Engineer: The site is a helical surface of a TPR repeat family protein from Orientia tsutsugamushi, where greasy side chains lie among charged and polar ones. How does a minibinder cover the first kind while satisfying the second?

The target is: MLLIDNYDIAIKHKPDLAEAYMNKGVALRKLGQHQEAIKKFNLAIKYQPGFAEAYMNKGDTLKQLGQREKAIKNFELAIKYNPGLIAPYISNVLKKLEMQ

The starting binder is: SALEAEIARLEAELRRLARIIFRLLADYEAAKNKSKALAAKLLKEAVRYDVKFSEVFRKYRRVRRALREANGLPPDPDDLADDDDDLD

The predicted pose of the binder on its target:
């Protein structure tokens, strides 16, 4: 096995890069740049396909854009990969709505 | 294994319940500025499904703890967050 093959393996499995794209997407969403945020969440998912947090953030951004069915699909994928991430999100959303 | 099959069943139920809750929330957003009565009904229904979601999620965490113990793994702190011996 050549050293080049080890670099190729490391490049394909870059969780640090996926997290960086996810964090950039979150920052873009906070700036109101929802379409650009989705592009970063897609890159995060490309580099880590089971990244539940990226699916959740993409779903939330799609919901804010009014893209209901796409948002639901991404929330379902977030649950597939980490149900514990979604439970507090749902509870917090409902608590906020009930306070009104 | 039996524990793994139960986890898969619980994950499927969690996905089903969450799909219902998120659809109700999306319908709530569409209704909230058009009909306060419909919006209130939709929110009440979403809360009712969240109660069931929470019950299924607690069972999922208990089964996951049992599976980790059976595999010789330490408890996952995330599975222990809601233990309260004073609640029935």
């Amino acid at each position: 096995m050549l050293l080049i093959d080890n670099y190729d393996i490391a490049i394909k499995h870059k969780p640090d890069l996926a997290e960086a794209y996810m964090n950039k997407g979150v920052a873009l969403r906070k700036l109101g740049q929802h379409q650009e945020a989705i592009k970063k969440f897609n890159l995060a998912i490309k580099y880590q396909p089971g990244f539940a947090e990226a699916y959740m953030n993409k779903g939330d951004t799609l919901k804010q854009l009014g893209q209901r069915e796409k948002a639901i699909k991404n929330f379902e994928l977030a649950i597939k990969y980490n149900p514990g991430l979604i439970a507090p999100y749902i509870s917090n959303v409902l608590k906020k709505l009930e306070m009104q | 294994s039996a524990l793994e099959a139960e986890i898969a069943r619980l994950e499927a139920e969690l996905r089903r319940l969450a799909r219902i809750i998120f659809r109700l929330l999306a319908d709530y957003e569409a209704a909230k500025n058009k009909s306060k009565a419909l919006a209130a009904k939709l929110l009440k229904e979403a809360v009712r499904y969240d109660v069931k979601f929470s019950e299924v999620f607690r069972k999922y965490r208990r089964v996951r703890r049992a599976l980790r113990e059976a595999n010789g793994l330490p408890p996952d702190p995330d599975d222990l967050a809601d233990d309260d011996d004073d609640l029935d």

Analyst: It begins with two helices against that surface. All structures and binding effects here are computed, not measured. Each round is compared with the template, the best design so far.

Engineer: Which direction does affinity move with D50G/F57V?

Analyst: Sharply downward, by prediction. On the binder's second helix, D50 rests against target L94, and F57 covers target P83, G84 and A87. The variant has no reliable pose, so lost packing and glycine's helix-loosening tendency are only possible causes.

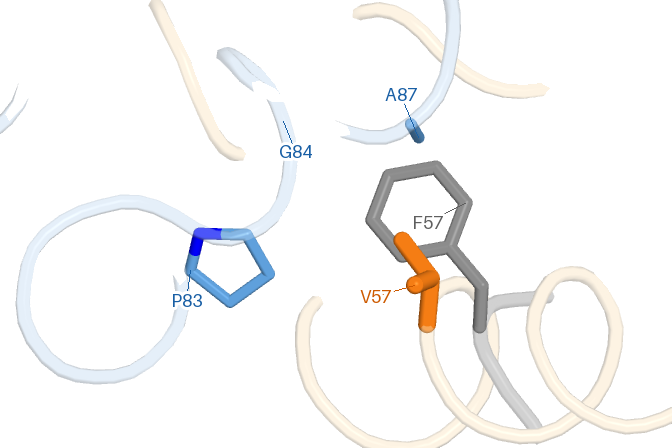
F57V near target P83, G84 and A87, with the old side chain gray, the new orange and target residues blue. Only one of the repeated predictions is pictured each time, with dashes for its possible hydrogen bonds; the text goes by what most predictions agree on, which may be fewer bonds.

Engineer: Say whether L25M/L43I raises binding.

Analyst: It doesn't; predicted binding falls steeply. L25, on the first helix, meets target L94, while L43, on the second, meets target L97 and E98. Both replacements stay hydrophobic, so shape may matter, but the variant's placement is uncertain.

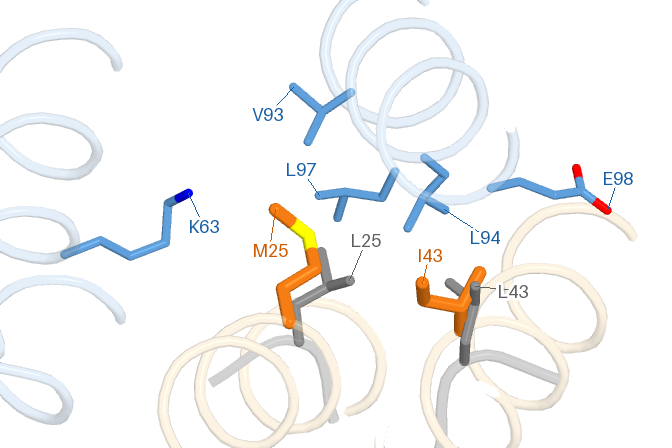
L25M/L43I near target V93, L94, L97 and E98.

Engineer: Might L14V/R19M bind more poorly?

Analyst: No; binding should be similar. Shortening first-helix L14 loses target P83, and M19 trades a salt bridge with target E76 for packing against E76 and I79. Gains and losses may cancel, and the template stays.

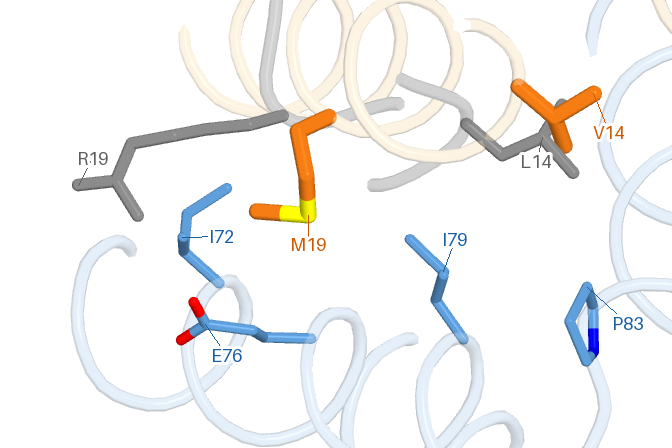
L14V/R19M near target E76, I79 and P83.

Engineer: Is D27E/L43Q a weaker or stronger partner?

Analyst: Much weaker, the prediction suggests, with no trustworthy pose. First-helix D27 pairs with target R68. Glutamate keeps that charge but lengthens its reach, while glutamine puts a polar group where leucine meets target L97. Either could hurt.

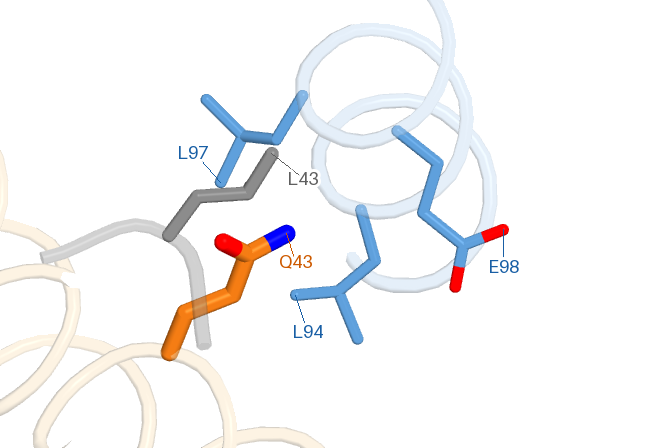
L43Q near target L94, L97 and E98.

Engineer: Is R19Y/F22V an upgrade or a downgrade?

Analyst: A predicted downgrade. R19 gives up the charge that pairs with target E76, and first-helix F22 loses the ring lying against target F75, Y89 and I90. Valine probably cannot fill that space, though the new pose is doubtful.

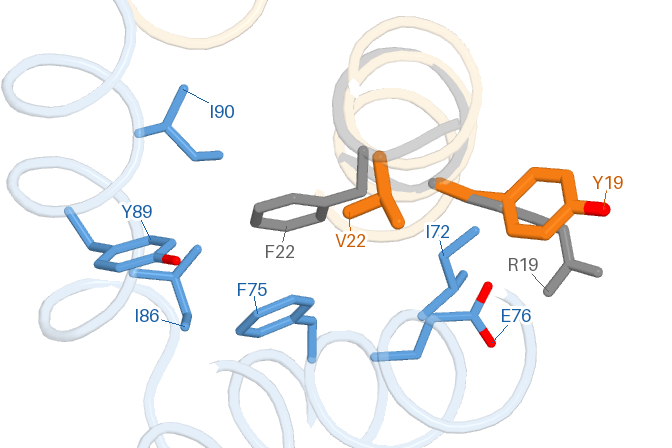
R19Y/F22V laid onto the earlier pose, near target F75, E76, Y89 and I90.

Engineer: Which way does affinity go with E11K/Y28I?

Analyst: Downward, as modelled. On the first helix, E11 only grazes target P83, whereas K11 packs there and hydrogen-bonds to the target's K80 backbone. But I28 loses tyrosine's contact with target L97, which may outweigh that gain.

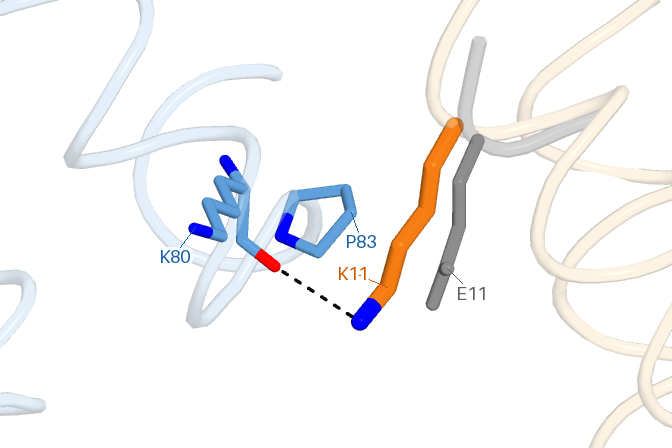
E11K near target K80 and P83.

Engineer: Say whether R15V/D50N raises binding.

Analyst: It does, by prediction, and becomes the template. First-helix V15 keeps arginine's contact with target I79 and adds E76. N50 still meets target L94 and gains a hydrogen bond to S91. A neutral amide plausibly suits this greasy neighborhood better than a charge, though either replacement could be responsible.

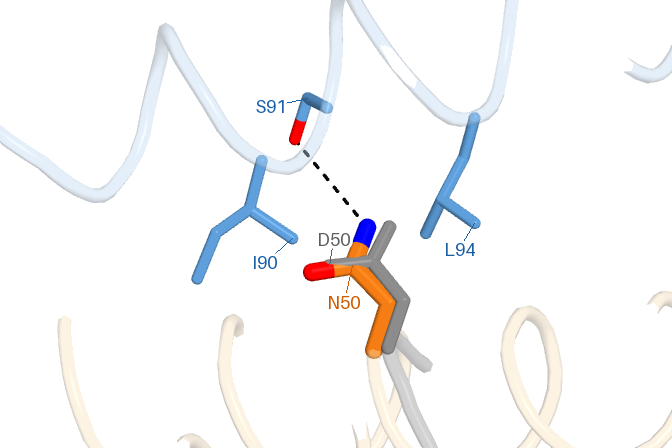
D50N near target I90, S91 and L94.

Engineer: Might L43W/A46Y/N50I bind more poorly?

Analyst: Yes, far poorer binding is expected. Large rings replace L43 and A46, which only brushes target L94, and isoleucine cannot keep N50's bond to target S91. Crowding is plausible, but no dependable pose confirms it.

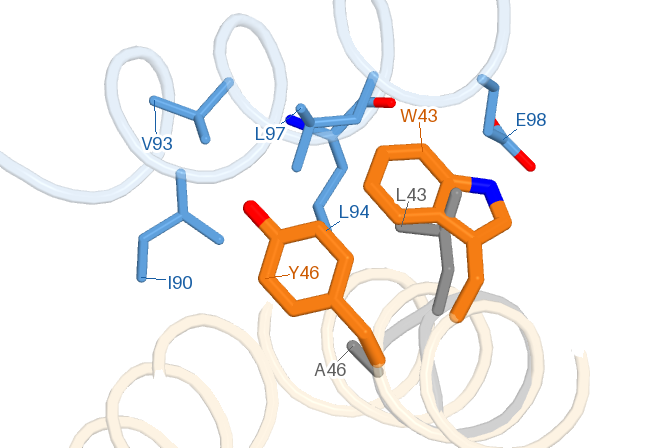
L43W/A46Y laid onto the earlier pose, near target L94, L97 and E98.

Engineer: Is R23N/L25I a weaker or stronger partner?

Analyst: Much stronger, it appears from the prediction, so both replacements enter the template. First-helix R23 pairs with target E69, but in the starting model it also lies near the positive R68. Neutral N23 hydrogen-bonds to R68 instead, while I25 keeps target L94 and adds L97. Charge relief and broader packing may both help.

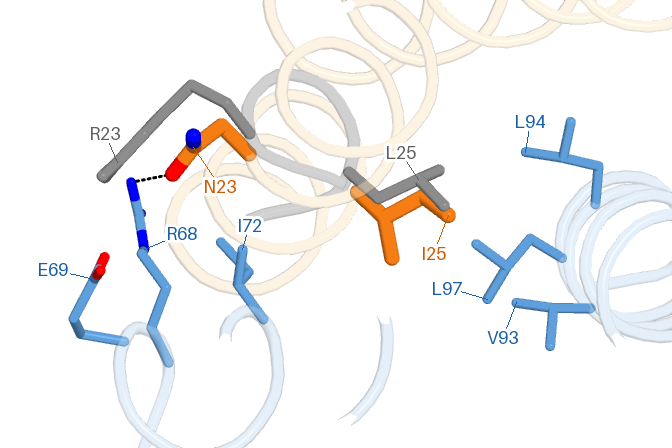
R23N/L25I near target R68, E69, L94 and L97.

Engineer: Is L43R/F57V an upgrade or a downgrade?

Analyst: A large predicted downgrade. R43 keeps leucine's contacts, adding a salt bridge to target E98 and a hydrogen bond to the L94 backbone. V57, however, loses target A87 and scarcely reaches P83 and G84. Uncovering that patch may cost more than the new bonds repay.

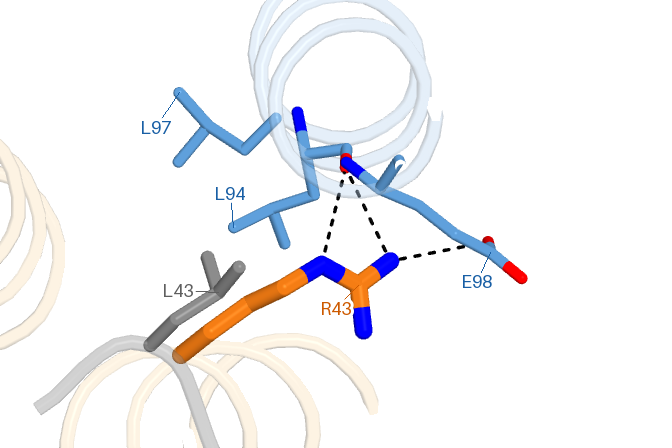
L43R near target L94, L97 and E98.

Engineer: Where does affinity move with E11N/S54Q/F57H?

Analyst: Upward, as computed, giving a new template. Neither E11 nor second-helix S54 holds a steady contact. N11 now hydrogen-bonds to the target's I79 backbone, and Q54 to its A87 backbone and S91. H57 loses target G84 but keeps a ring against P83 and A87. The amides seem to supply polar bonds while most packing survives.

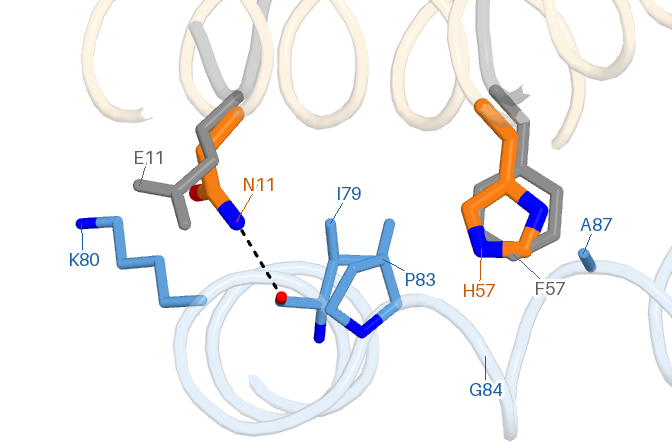
E11N/F57H near target I79, P83 and A87.

Engineer: Say whether L14F/Q54H raises binding.

Analyst: It doesn't; it lowers predicted binding. F14 adds target I79 to P83, but binder N11, V15 and F53 lose I79, perhaps displaced by the ring. H54 keeps the bond to target S91 but only packs against A87, without glutamine's backbone bond.

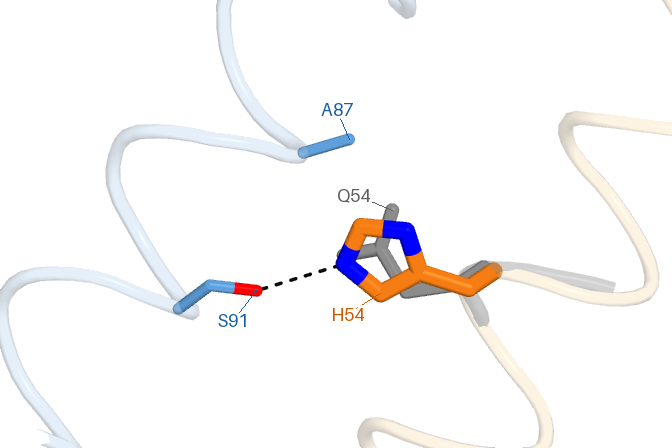
Q54H near target A87 and S91.

Engineer: Might N23K/F53Y/Y60R bind more poorly?

Analyst: Yes, it should bind far more poorly. K23 swaps the hydrogen bond to target R68 for likely repulsion. On the second helix, Y53 keeps target A87 and I90 but loses I79, while R60 meets P83 as tyrosine does. The charge is a reasonable suspect, though it isn't isolated.

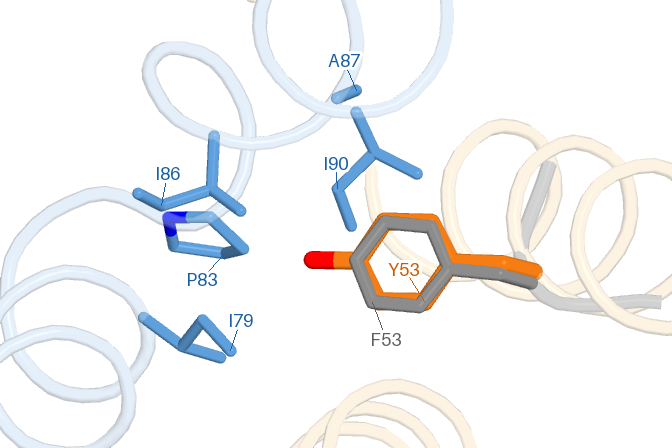
F53Y near target I79, A87 and I90.

Engineer: Is A26G/A46R a weaker or stronger partner?

Analyst: Far weaker, as modelled. First-helix A26 sits against target R68, which glycine hardly reaches. R46 gains packing on target L94 and L97, but binder N50 loses its bond to S91 and Q54 its bond to A87. The added bulk may shift the second helix.

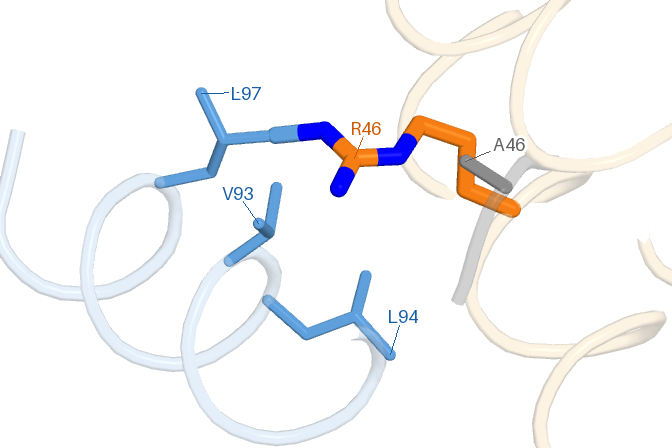
A46R near target V93, L94 and L97.

Engineer: Is N11F/L43M an upgrade or a downgrade?

Analyst: A downgrade, by prediction. F11 trades the backbone bond for packing on target I79 and K80. M43 adds target L94 to leucine's contacts, but binder L14, V15 and V47 each lose packing. The new side chains may be displacing their neighbors.

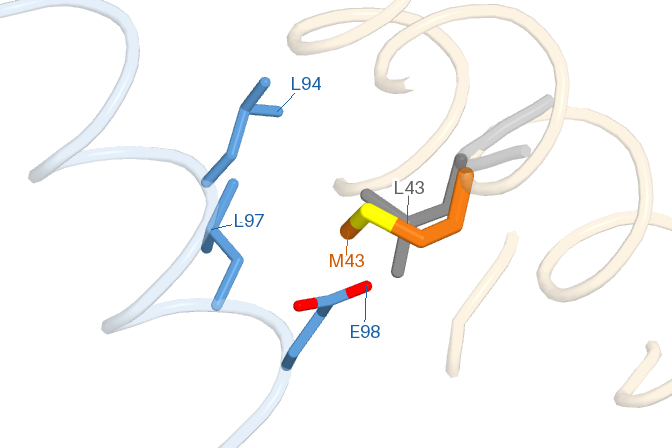
L43M near target L94, L97 and E98.

Engineer: Which direction does affinity move with N11Y/I21V/A26R?

Analyst: Steeply downward, as predicted. Y11 also swaps the backbone bond for packing on target I79 and K80. First-helix V21 only skims target I90, which isoleucine covers. R26 brings positive charge against target R68, and binder N23 loses its bond there. All three could contribute.

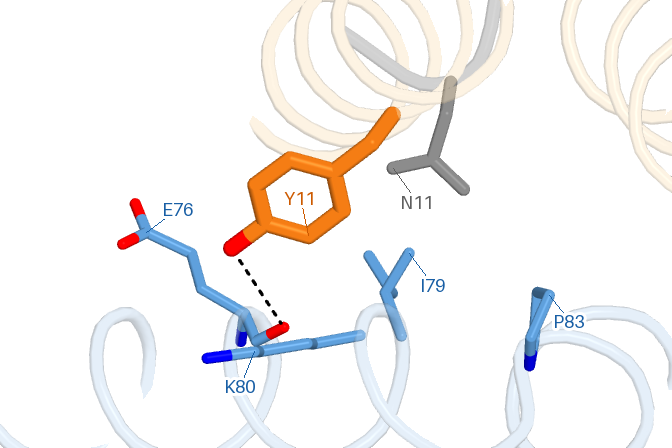
N11Y near target I79, K80 and P83.

Engineer: Which design comes out best?

Analyst: The one carrying E11N/R15V/R23N/L25I/D50N/S54Q/F57H, with a confidently modelled interface and far better predicted binding than the start.

Its sequence is: SALEAEIARLNAELVRLARIIFNLIADYEAAKNKSKALAAKLLKEAVRYNVKFQEVHRKYRRVRRALREANGLPPDPDDLADDDDDLD

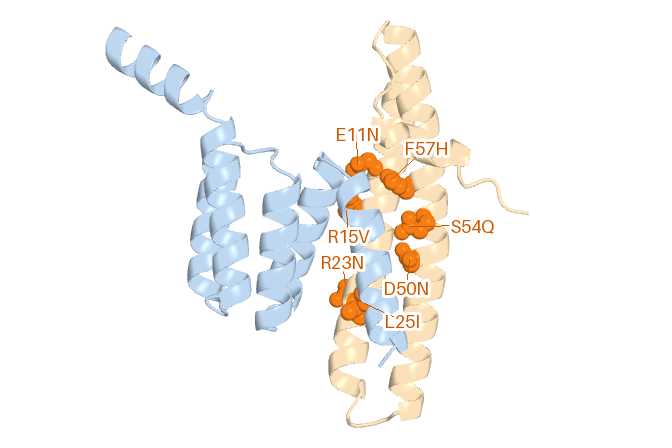
The final complex, with target pale blue, binder pale orange and side chains differing from the start as orange spheres.

Engineer: So what does this target want?

Analyst: The predictions favor hydrophobic cover from binder V15, I21, F22, I25, Y28, L43 and F53 along the target's stretch from F75 and I79 through I90 to L94 and L97, plus a ring at 57 over P83 and A87. Around that, they favor neutral amides: binder N11 for the I79 backbone, N23 for R68, and N50 and Q54 for S91. Binder D27 pairs with target R68, and R19 with E69 and E76, though methionine at 19 appears tolerable.

They disfavor positive charge at binder 23 or 26, bulk at 46, rings at 11, valine at 21, 22 or 57, and every tested substitute for L43. Replacements always come in groups here, so each single preference remains an inference.